An isoleucine near the start of a helix stands out in the binding site on the carrier domain of nonribosomal peptide synthetase 2 from Cochliobolus heterostrophus. It offers a hydrophobic surface beside a loop bearing an aspartate and a serine. The binder is an antibody Fv. All structures and effects on binding described here are a model's predictions, presumably reasonable but never measured.

Target sequence: EQWSKQEEKLRDVMLEALGADHESMSKNTSFYELGMDSISVIGVTQSLKQSGFTKVTTSMILQCPTIRRLAKSLAANS

Starting design: VH: QVQLVQSGAEVRKPGASVKVSCKASGDTFGISIFSWVRQAPGQGLEWMGSIVSGYDITAYAQKFQGRVTITADESTSTAYMELSSLRSEDTAIYYCARSNVRYLYFDSWGKGTLVTVSS VL: DIQMTQSPSTLSASIGDRVTITCRASEGIYKKVAWYQQKPGKAPKLLIYKASTLQSGAPSRFSGSGSGTDFTLTISSLQPDDFATYYCQQYYYKQFTFGGGTKLEIK

In silico complex, binder last:
Amino acid sequence: EQWSKQEEKLRDVMLEALGADHESMSKNTSFYELGMDSISVIGVTQSLKQSGFTKVTTSMILQCPTIRRLAKSLAANS
Amino acid sequence: QVQLVQSGAEVRKPGASVKVSCKASGDTFGISIFSWVRQAPGQGLEWMGSIVSGYDITAYAQKFQGRVTITADESTSTAYMELSSLRSEDTAIYYCARSNVRYLYFDSWGKGTLVTVSS
Amino acid sequence: DIQMTQSPSTLSASIGDRVTITCRASEGIYKKVAWYQQKPGKAPKLLIYKASTLQSGAPSRFSGSGSGTDFTLTISSLQPDDFATYYCQQYYYKQFTFGGGTKLEIK
């Protein structure tokens, strides 16, 4: 399974933010399966913005709750 | 350091409501979550609910759903908890606690507000 | 809801003892566990977060361990200041549930 640079960066930030193990996340793993909820998504958004994804929003993460979908959404908006 | 200052003790009759405040001051970094935790005499800690300051995002313990309302005023760094339809078993110390939305564990606690419900 | 089952509920120990308190989550929560110390008449105080990270200013005789569902708090050599009630708390899912507490008493 190949990961783009953006996808790897997203994964690393998400694992740190959600406190999950590296082996628990594929490109299709739902962030909800890793404990994300309506409260923690705010913190996830902050962590992503601080890591350079400055245009990310909570709505975007909620609608695109996997690495694959979020990366696609971010690429479409750049 | 974050300091949480809670409003003073309250006495209420059964059936009434009470509203407790919690003002944060000091070096708050990031977006705050304010949580309310109660402790009845001789009992453990019981999470009631939480609010993300500056957002319309709350979570409530199922036990209190419909009786508790948690609000926040970001401009004053103050959270509020209102508990309605009070009963004698609601007599407790009500704590507010703060967490950074990125980390979630409770890093600061208020000193508690005693609410006494007596007939 | 994620339930946190804490044991024992009361523990009697002597100064110098090694003390272990356990907490079990009803489902896997990774390391999203905090431990709080509460003395009579006082607010709780954060002691450990992320299962094993000691809060700044907390004594080094406190340690935490665990991942998934089973967590422990250990005091390596009990001191007079450690007689208190200890609570575990999960912060994995937005309902921040506490364990029932462990009252640590002087023997």
């Amino acid at each position: 399974e190949q990961w783009s640079k953006q996808e790897e960066k997203l994964r690393d930030v998400m694992l740190e933010a959600l406190g999950a193990d590296h082996e628990s996340m594929s490109k299709n793993t739902s962030f909800y399966e890793l404990g994300m909820d309506s409260i923690s998504v705010i913190g996830v958004t902050q962590s992503l913005k601080q890591s350079g994804f400055t245009k990310v929003t909570t709505s975007m993460i909620l609608q695109c709750p996997t690495i694959r979908r979020l990366a696609k959404s971010l690429a479409a908006n750049s | 350091q974050v300091q949480l200052v809670q409003s003073g003790a309250e006495v209420r009759k059964p059936g009434a409501s009470v509203k407790v405040s919690c003002k944060a001051s000091g070096d708050t970094f990031g977006i705050s979550i304010f949580s309310w935790v109660r402790q009845a005499p001789g009992q453990g800690l019981e999470w009631m609910g939480s609010i993300v300051s500056g957002y319309d995002i709350t979570a409530y313990a199922q036990k209190f759903q419909g009786r508790v309302t948690i609000t926040a005023d970001e401009s004053t760094s103050t959270a509020y908890m209102e508990l309605s339809s009070l009963r004698s078993e609601d007599t407790a110390i009500y704590y507010c606690a703060r967490s950074n939305v990125r980390y979630l564990y409770f890093d600061s606690w208020g000193k508690g507000t005693l609410v006494t419900v007596s007939s | 809801d994620i339930q946190m089952t804490q044991s024992p509920s009361t523990l009697s120990a002597s100064i110098g003892d090694r003390v272990t308190i356990t907490c079990r989550a009803s489902e896997g929560i990774y390391k999203k566990v905090a431990w709080y110390q509460q003395k009579p008449g006082k607010a709780p105080k954060l002691l450990i977060y992320k299962a094993s990270t000691l809060q700044s200013g907390a004594p080094s005789r406190f340690s935490g361990s665990g991942s998934g569902t089973d967590f422990t708090l250990t005091i390596s050599s009990l001191q007079p200041d450690d007689f208190a009630t200890y609570y575990c708390q999960q912060y994995y899912y937005k309902q921040f549930t506490f364990g029932g507490g462990t009252k640590l008493e002087i023997k």

Numbering runs sequentially along each chain. Binder residues are marked heavy-chain or light-chain, and the rest belong to the target. Initially, the heavy chain covers the helical face from I39 to Q50, while the light chain meets L18 to D21 and E33 to D37. Each variant is built on the running best and compared with it.

The first variant combines heavy-chain S50Y and R102K with light-chain Y93K, and the change seems to hurt binding badly. Originally, heavy-chain S50 grazes I39, heavy-chain R102 hydrogen-bonds to S47 and Q50, and light-chain Y93 rests against D37. The variant cannot be placed reliably on the target. Tyrosine may crowd the space beside I39, but no mutation can be singled out.

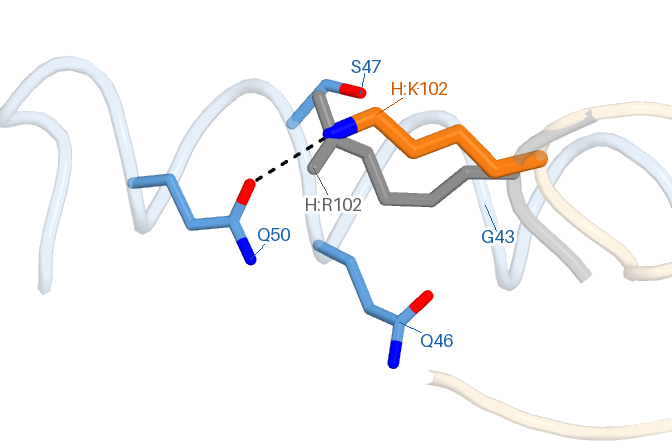
Heavy-chain R102K near G43, Q46, S47 and Q50, with the old side chain gray, the new one orange and target residues blue. Each close-up shows one of several predicted models, with close polar atoms joined by dashes; only those that persist from model to model count as bonds in the text.

Light-chain Y30F, in CDR-L1, is predicted to help binding. The tyrosine contacts A20 and D21; phenylalanine keeps these and adds G19, S24 and L34. Removing the hydroxyl probably lets the ring settle against the nonpolar parts of this patch without having to satisfy a polar group. This variant becomes the running best.

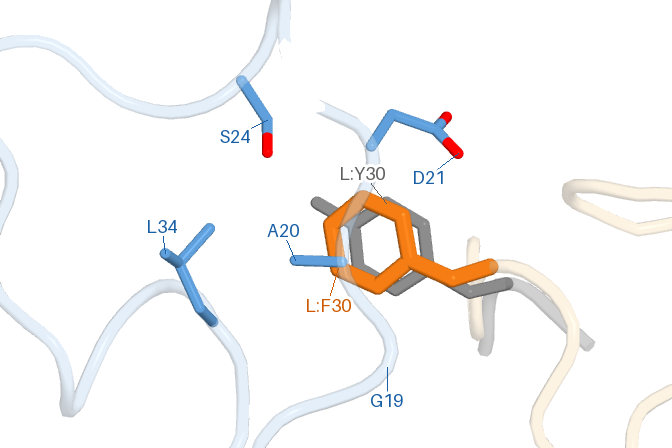
Light-chain Y30F with G19, A20, D21, S24 and L34.

For binding to the target, light-chain F30L is computed to be detrimental. Of the patch covered by phenylalanine, leucine retains only A20. Hydrophobicity alone is apparently insufficient, since a shorter, branched side chain lacks the ring's broad face. Phenylalanine stays.

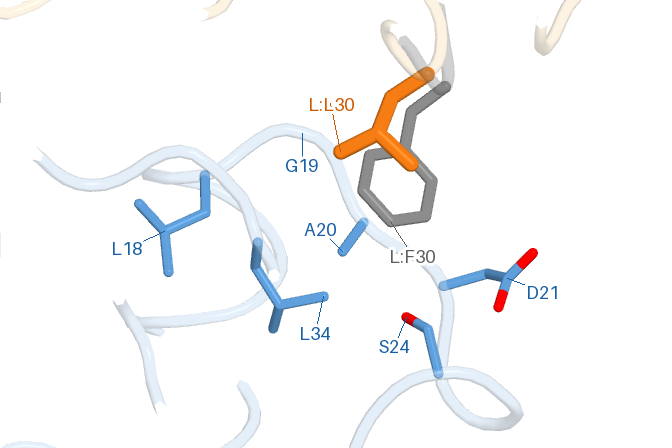
Light-chain F30L with L18 to D21, S24 and L34.

With heavy-chain A59Y, in CDR-H2, the modelled binder falls far below the running best. Alanine only brushes I39, whereas tyrosine lies against it and hydrogen-bonds to S38. However, heavy-chain I57 loses contact with I42. The large ring may disturb the surrounding fit more than its new interactions can repay, and it is dropped.

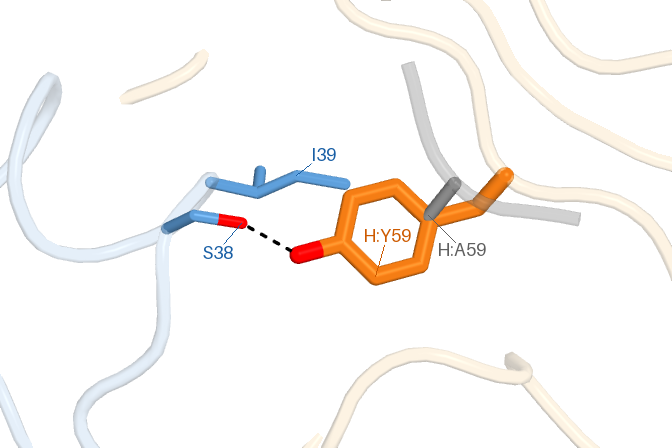
Heavy-chain A59Y beside S38 and I39.

The nearby heavy-chain I57V change seems to help. In the running best, isoleucine contacts S38 and I42; valine touches I39 as well. One carbon smaller but still branched and nonpolar, it plausibly lets CDR-H2 fit more closely around the start of the helix. The mutation is carried forward.

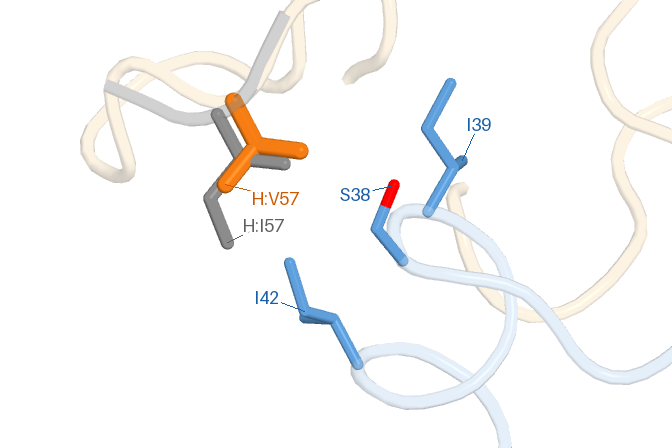
Heavy-chain I57V with S38, I39 and I42.

Heavy-chain I31F and L104I, together with light-chain F30Y, are predicted to weaken binding greatly. Heavy-chain F31 meets Q46 as isoleucine did. Heavy-chain I104 lies against S40, where leucine skimmed I39 and S40, and heavy-chain R102 adds packing with Q50. Light-chain Y30 gives up G19 and D21. These modest shifts do not explain so large a decline, and the set is discarded.

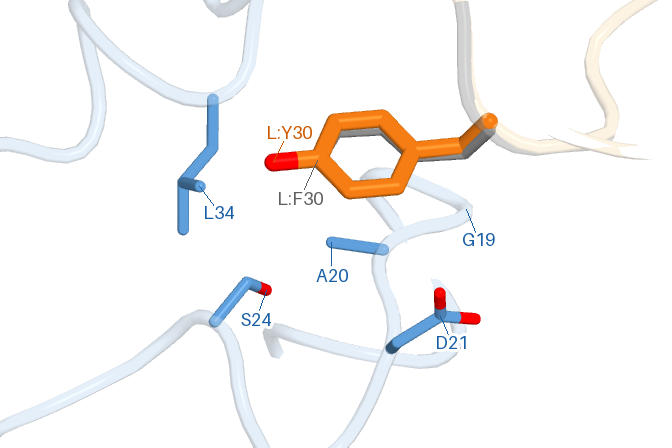
Light-chain F30Y with G19, A20, D21, S24 and L34.

For predicted binding, heavy-chain S99A is neutral. Neither side chain at this CDR-H3 position makes lasting contact with the target, so removing the hydroxyl presumably costs and gains little. Serine is retained.

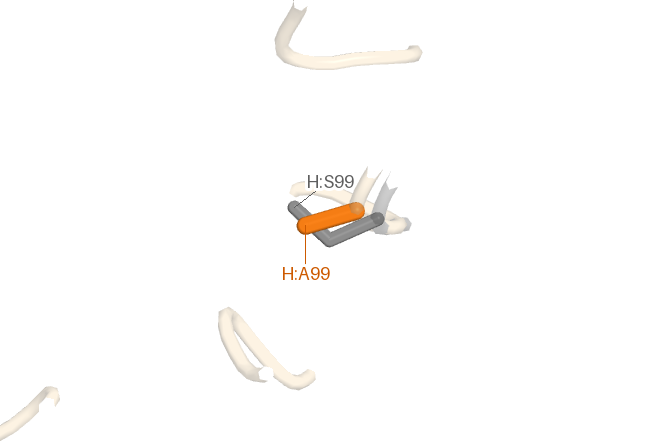
Heavy-chain S99A, with no target residue close enough to draw.

Given heavy-chain V101I and light-chain F30Y and Y93L, the binder underperforms the running best in the model. Heavy-chain I101 adds I39 to valine's contacts with I42 and G43. Light-chain L93 meets G35 in place of D37, and light-chain K32 gains a hydrogen bond to the L34 backbone. However, light-chain Y30 keeps only L34, and heavy-chain V57 loses S38. The losses may outweigh the gains, and none of the mutations is kept.

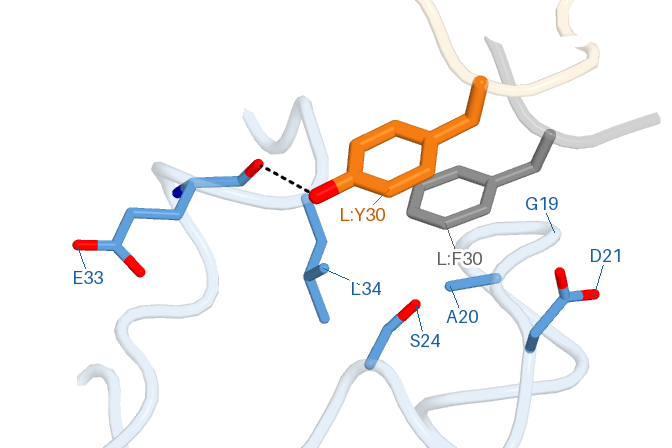
Light-chain F30Y with G19 to D21, S24, E33 and L34.

Combining heavy-chain F29L with light-chain F30Y and K31R seems to hurt. Heavy-chain position 29 has no stable target contact in either form. Light-chain R31 makes a salt bridge with D21, where lysine only grazed G19, and light-chain K32 and Y92 gain hydrogen bonds to the backbones of A17 and L34, respectively. Light-chain Y30 loses S24 and L34. Exposed polar interactions compete with water and may not compensate for lost packing. The running best stands.

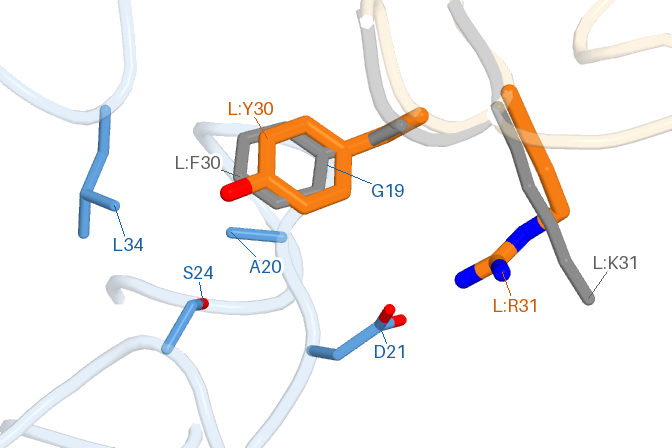
Light-chain F30Y and K31R with G19, A20, D21, S24 and L34.

Light-chain F30Y on its own is predicted to hurt binding. The ring holds G19, A20 and D21 but again loses S24 and L34, suggesting that the hydroxyl prevents a full fit. Phenylalanine stays. This mutation could account for part of the decline in the combinations that contained it, so their other mutations cannot be judged individually.

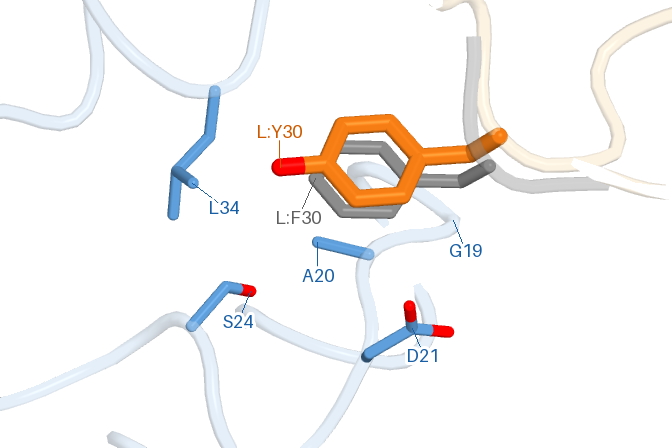
Light-chain F30Y alone, with G19, A20, D21, S24 and L34.

For binding to the target, heavy-chain I33D is computed to be severely detrimental. The CDR-H1 isoleucine rests against I39, and with aspartate the model finds no dependable binding arrangement. A carboxylate here would probably have to shed water against a hydrocarbon side chain that offers it no partner. The mutation is rejected.

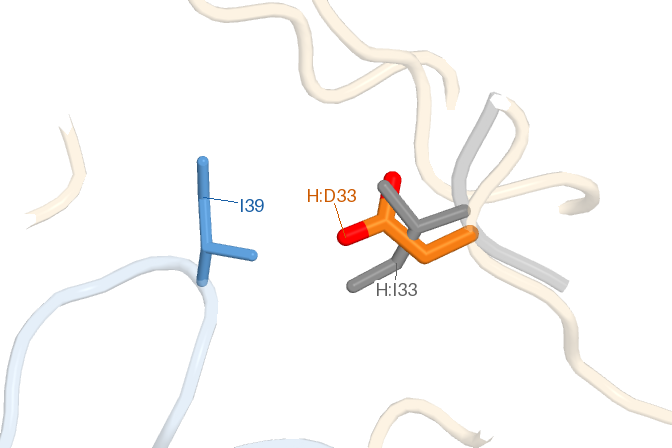
Heavy-chain I33D beside I39.

With heavy-chain S53L and R102Q and light-chain Y93S, the modelled binder outperforms the running best. Heavy-chain Q102 preserves arginine's hydrogen bonds to S47 and Q50 and its packing against G43 and Q46, so a positive charge appears unnecessary there. Light-chain S93 only brushes D37, which tyrosine lay against, and heavy-chain position 53 remains without lasting target contact. The contacts do not reveal the source of the gain, and all three mutations are carried forward.

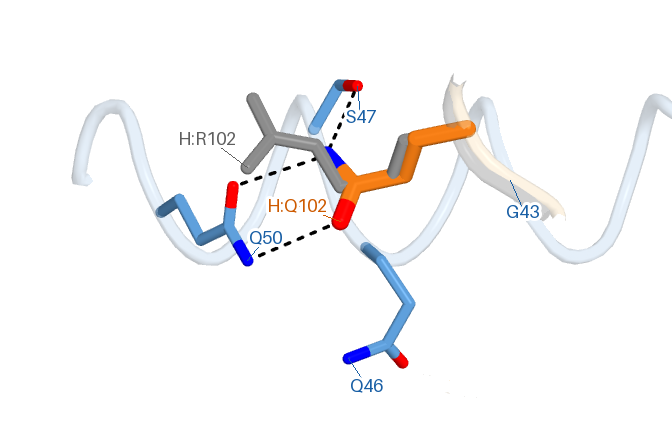
Heavy-chain R102Q with G43, Q46, S47 and Q50.

The heavy-chain I31T change seems to make no difference. Isoleucine lies against Q46, whereas threonine hydrogen-bonds to it. Glutamine offers both methylene groups and an amide, so the two interactions may be of similar value. Isoleucine remains.

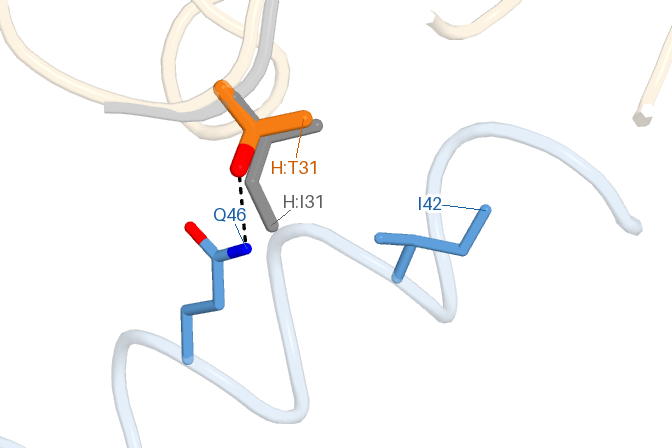
Heavy-chain I31T near I42 and Q46.

Heavy-chain V57T and L104H with light-chain Y92M are expected to weaken binding. Heavy-chain T57 keeps valine's contacts but brings a hydroxyl near I39 and I42, while heavy-chain H104 leans on S40. Light-chain M92 retains G35 but loses tyrosine's packing with L34 and its hydrogen bonds to the E33 and G35 backbones. Light-chain K32 shifts its packing from L18 to G19 and bonds to the L34 backbone. Either the added polarity or the lost ring could be responsible, and the set is dropped.

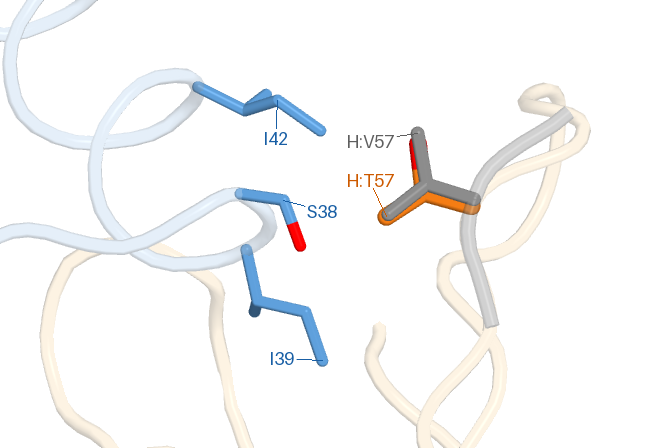
Heavy-chain V57T with S38, I39 and I42.

For predicted binding, light-chain K94L, in CDR-L3, is detrimental. Leucine preserves the hydrogen bond from its backbone to D37 and the packing against D37 and I39. However, the hydrogen bond to S38 disappears, and heavy-chain V57 loses S38 and I39. Lysine probably suits this boundary because it combines a nonpolar stem with a polar tip, and it stays.

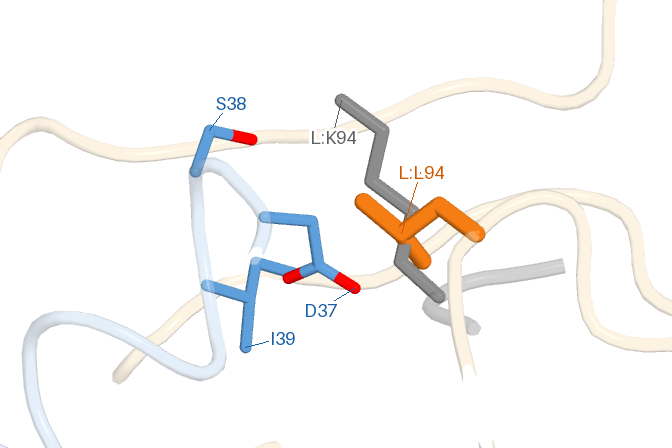
Light-chain K94L with D37, S38 and I39.

With heavy-chain S50F and light-chain F30D and S93V, the binder is predicted to fall far short of the running best. No trustworthy complex emerges, so the new contacts are unknown. Heavy-chain F50 again puts a ring where serine just reaches I39, light-chain D30 replaces a well-seated ring with a negative charge near D21, and light-chain V93 replaces a serine that grazes D37. Crowding and repulsion are both plausible causes. The variant is discarded.

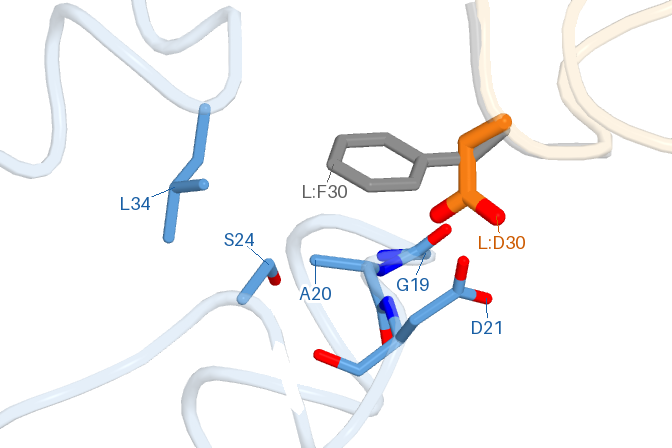
Light-chain F30D laid onto the earlier design's pose, with G19, A20, D21, S24 and L34.

Light-chain Y92F seems to leave binding about the same. Phenylalanine still covers L34 and G35 but forgoes the hydrogen bonds to the E33 and G35 backbones. This suggests that those bonds contribute little net benefit while the ring is in place. Tyrosine is retained.

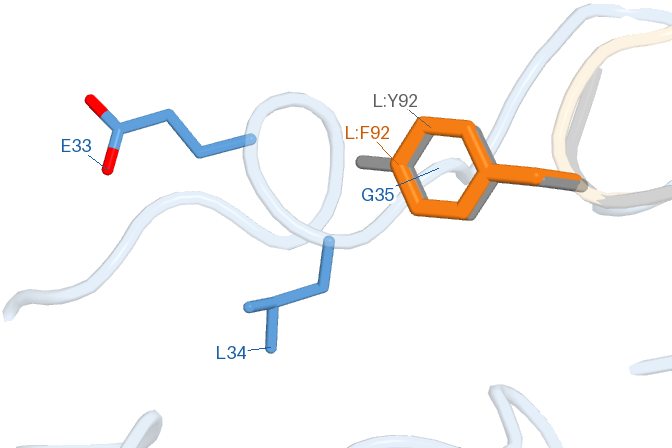
Light-chain Y92F with E33, L34 and G35.

Light-chain F30Q is predicted to hurt binding. Like leucine, glutamine keeps only the contact with A20. A flexible, polar side chain is apparently a poor substitute for a flat, nonpolar ring on this patch, and the mutation is not adopted.

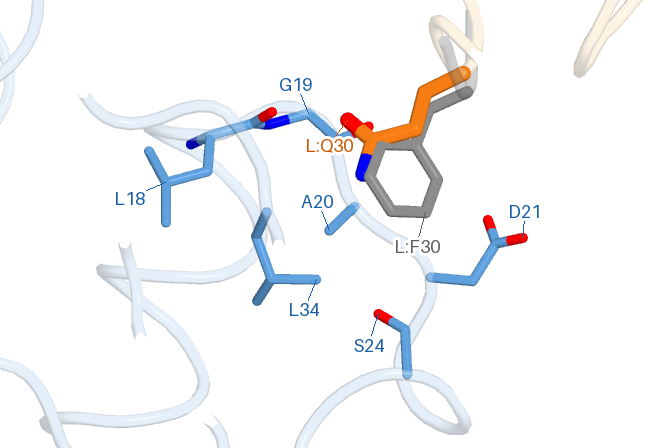
Light-chain F30Q with L18 to D21, S24 and L34.

The overall best design carries heavy-chain S53L, I57V and R102Q and light-chain Y30F and Y93S. It is predicted to bind far better than the starting design, with a confidently modelled interface.

Final design: VH: QVQLVQSGAEVRKPGASVKVSCKASGDTFGISIFSWVRQAPGQGLEWMGSIVLGYDVTAYAQKFQGRVTITADESTSTAYMELSSLRSEDTAIYYCARSNVQYLYFDSWGKGTLVTVSS VL: DIQMTQSPSTLSASIGDRVTITCRASEGIFKKVAWYQQKPGKAPKLLIYKASTLQSGAPSRFSGSGSGTDFTLTISSLQPDDFATYYCQQYYSKQFTFGGGTKLEIK

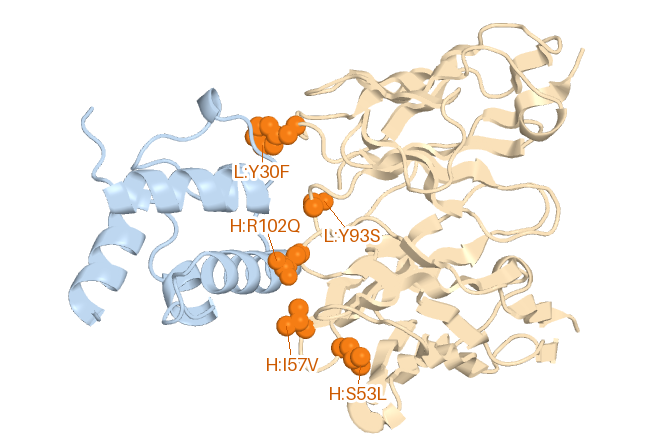
The final complex, with the target pale blue, the binder pale orange and side chains that differ from the start as orange spheres.

On this target, the predictions favor a close hydrophobic fit around I39 and I42, supplied by heavy-chain I33, V52, Y55, V57 and V101. They disfavor a negative charge at heavy-chain position 33 and a bulky ring at heavy-chain position 59. Rings at heavy-chain position 50 are also suspect, although they appear only in combinations. Farther along the helix, heavy-chain Q102 provides hydrogen bonds to S47 and Q50, and Q46 accepts either isoleucine or threonine at heavy-chain position 31.

In the light chain, the predictions favor phenylalanine at position 30, spanning G19 to D21, S24 and L34, over tyrosine, leucine or glutamine. Light-chain K32 holds the L18 backbone, either tyrosine or phenylalanine at light-chain position 92 covers L34 and G35, and light-chain K94 is preferred to leucine beside D37 and S38. Overall, the predictions favor preserving this fit and avoiding mutations that trade it for an extra hydrogen bond or salt bridge.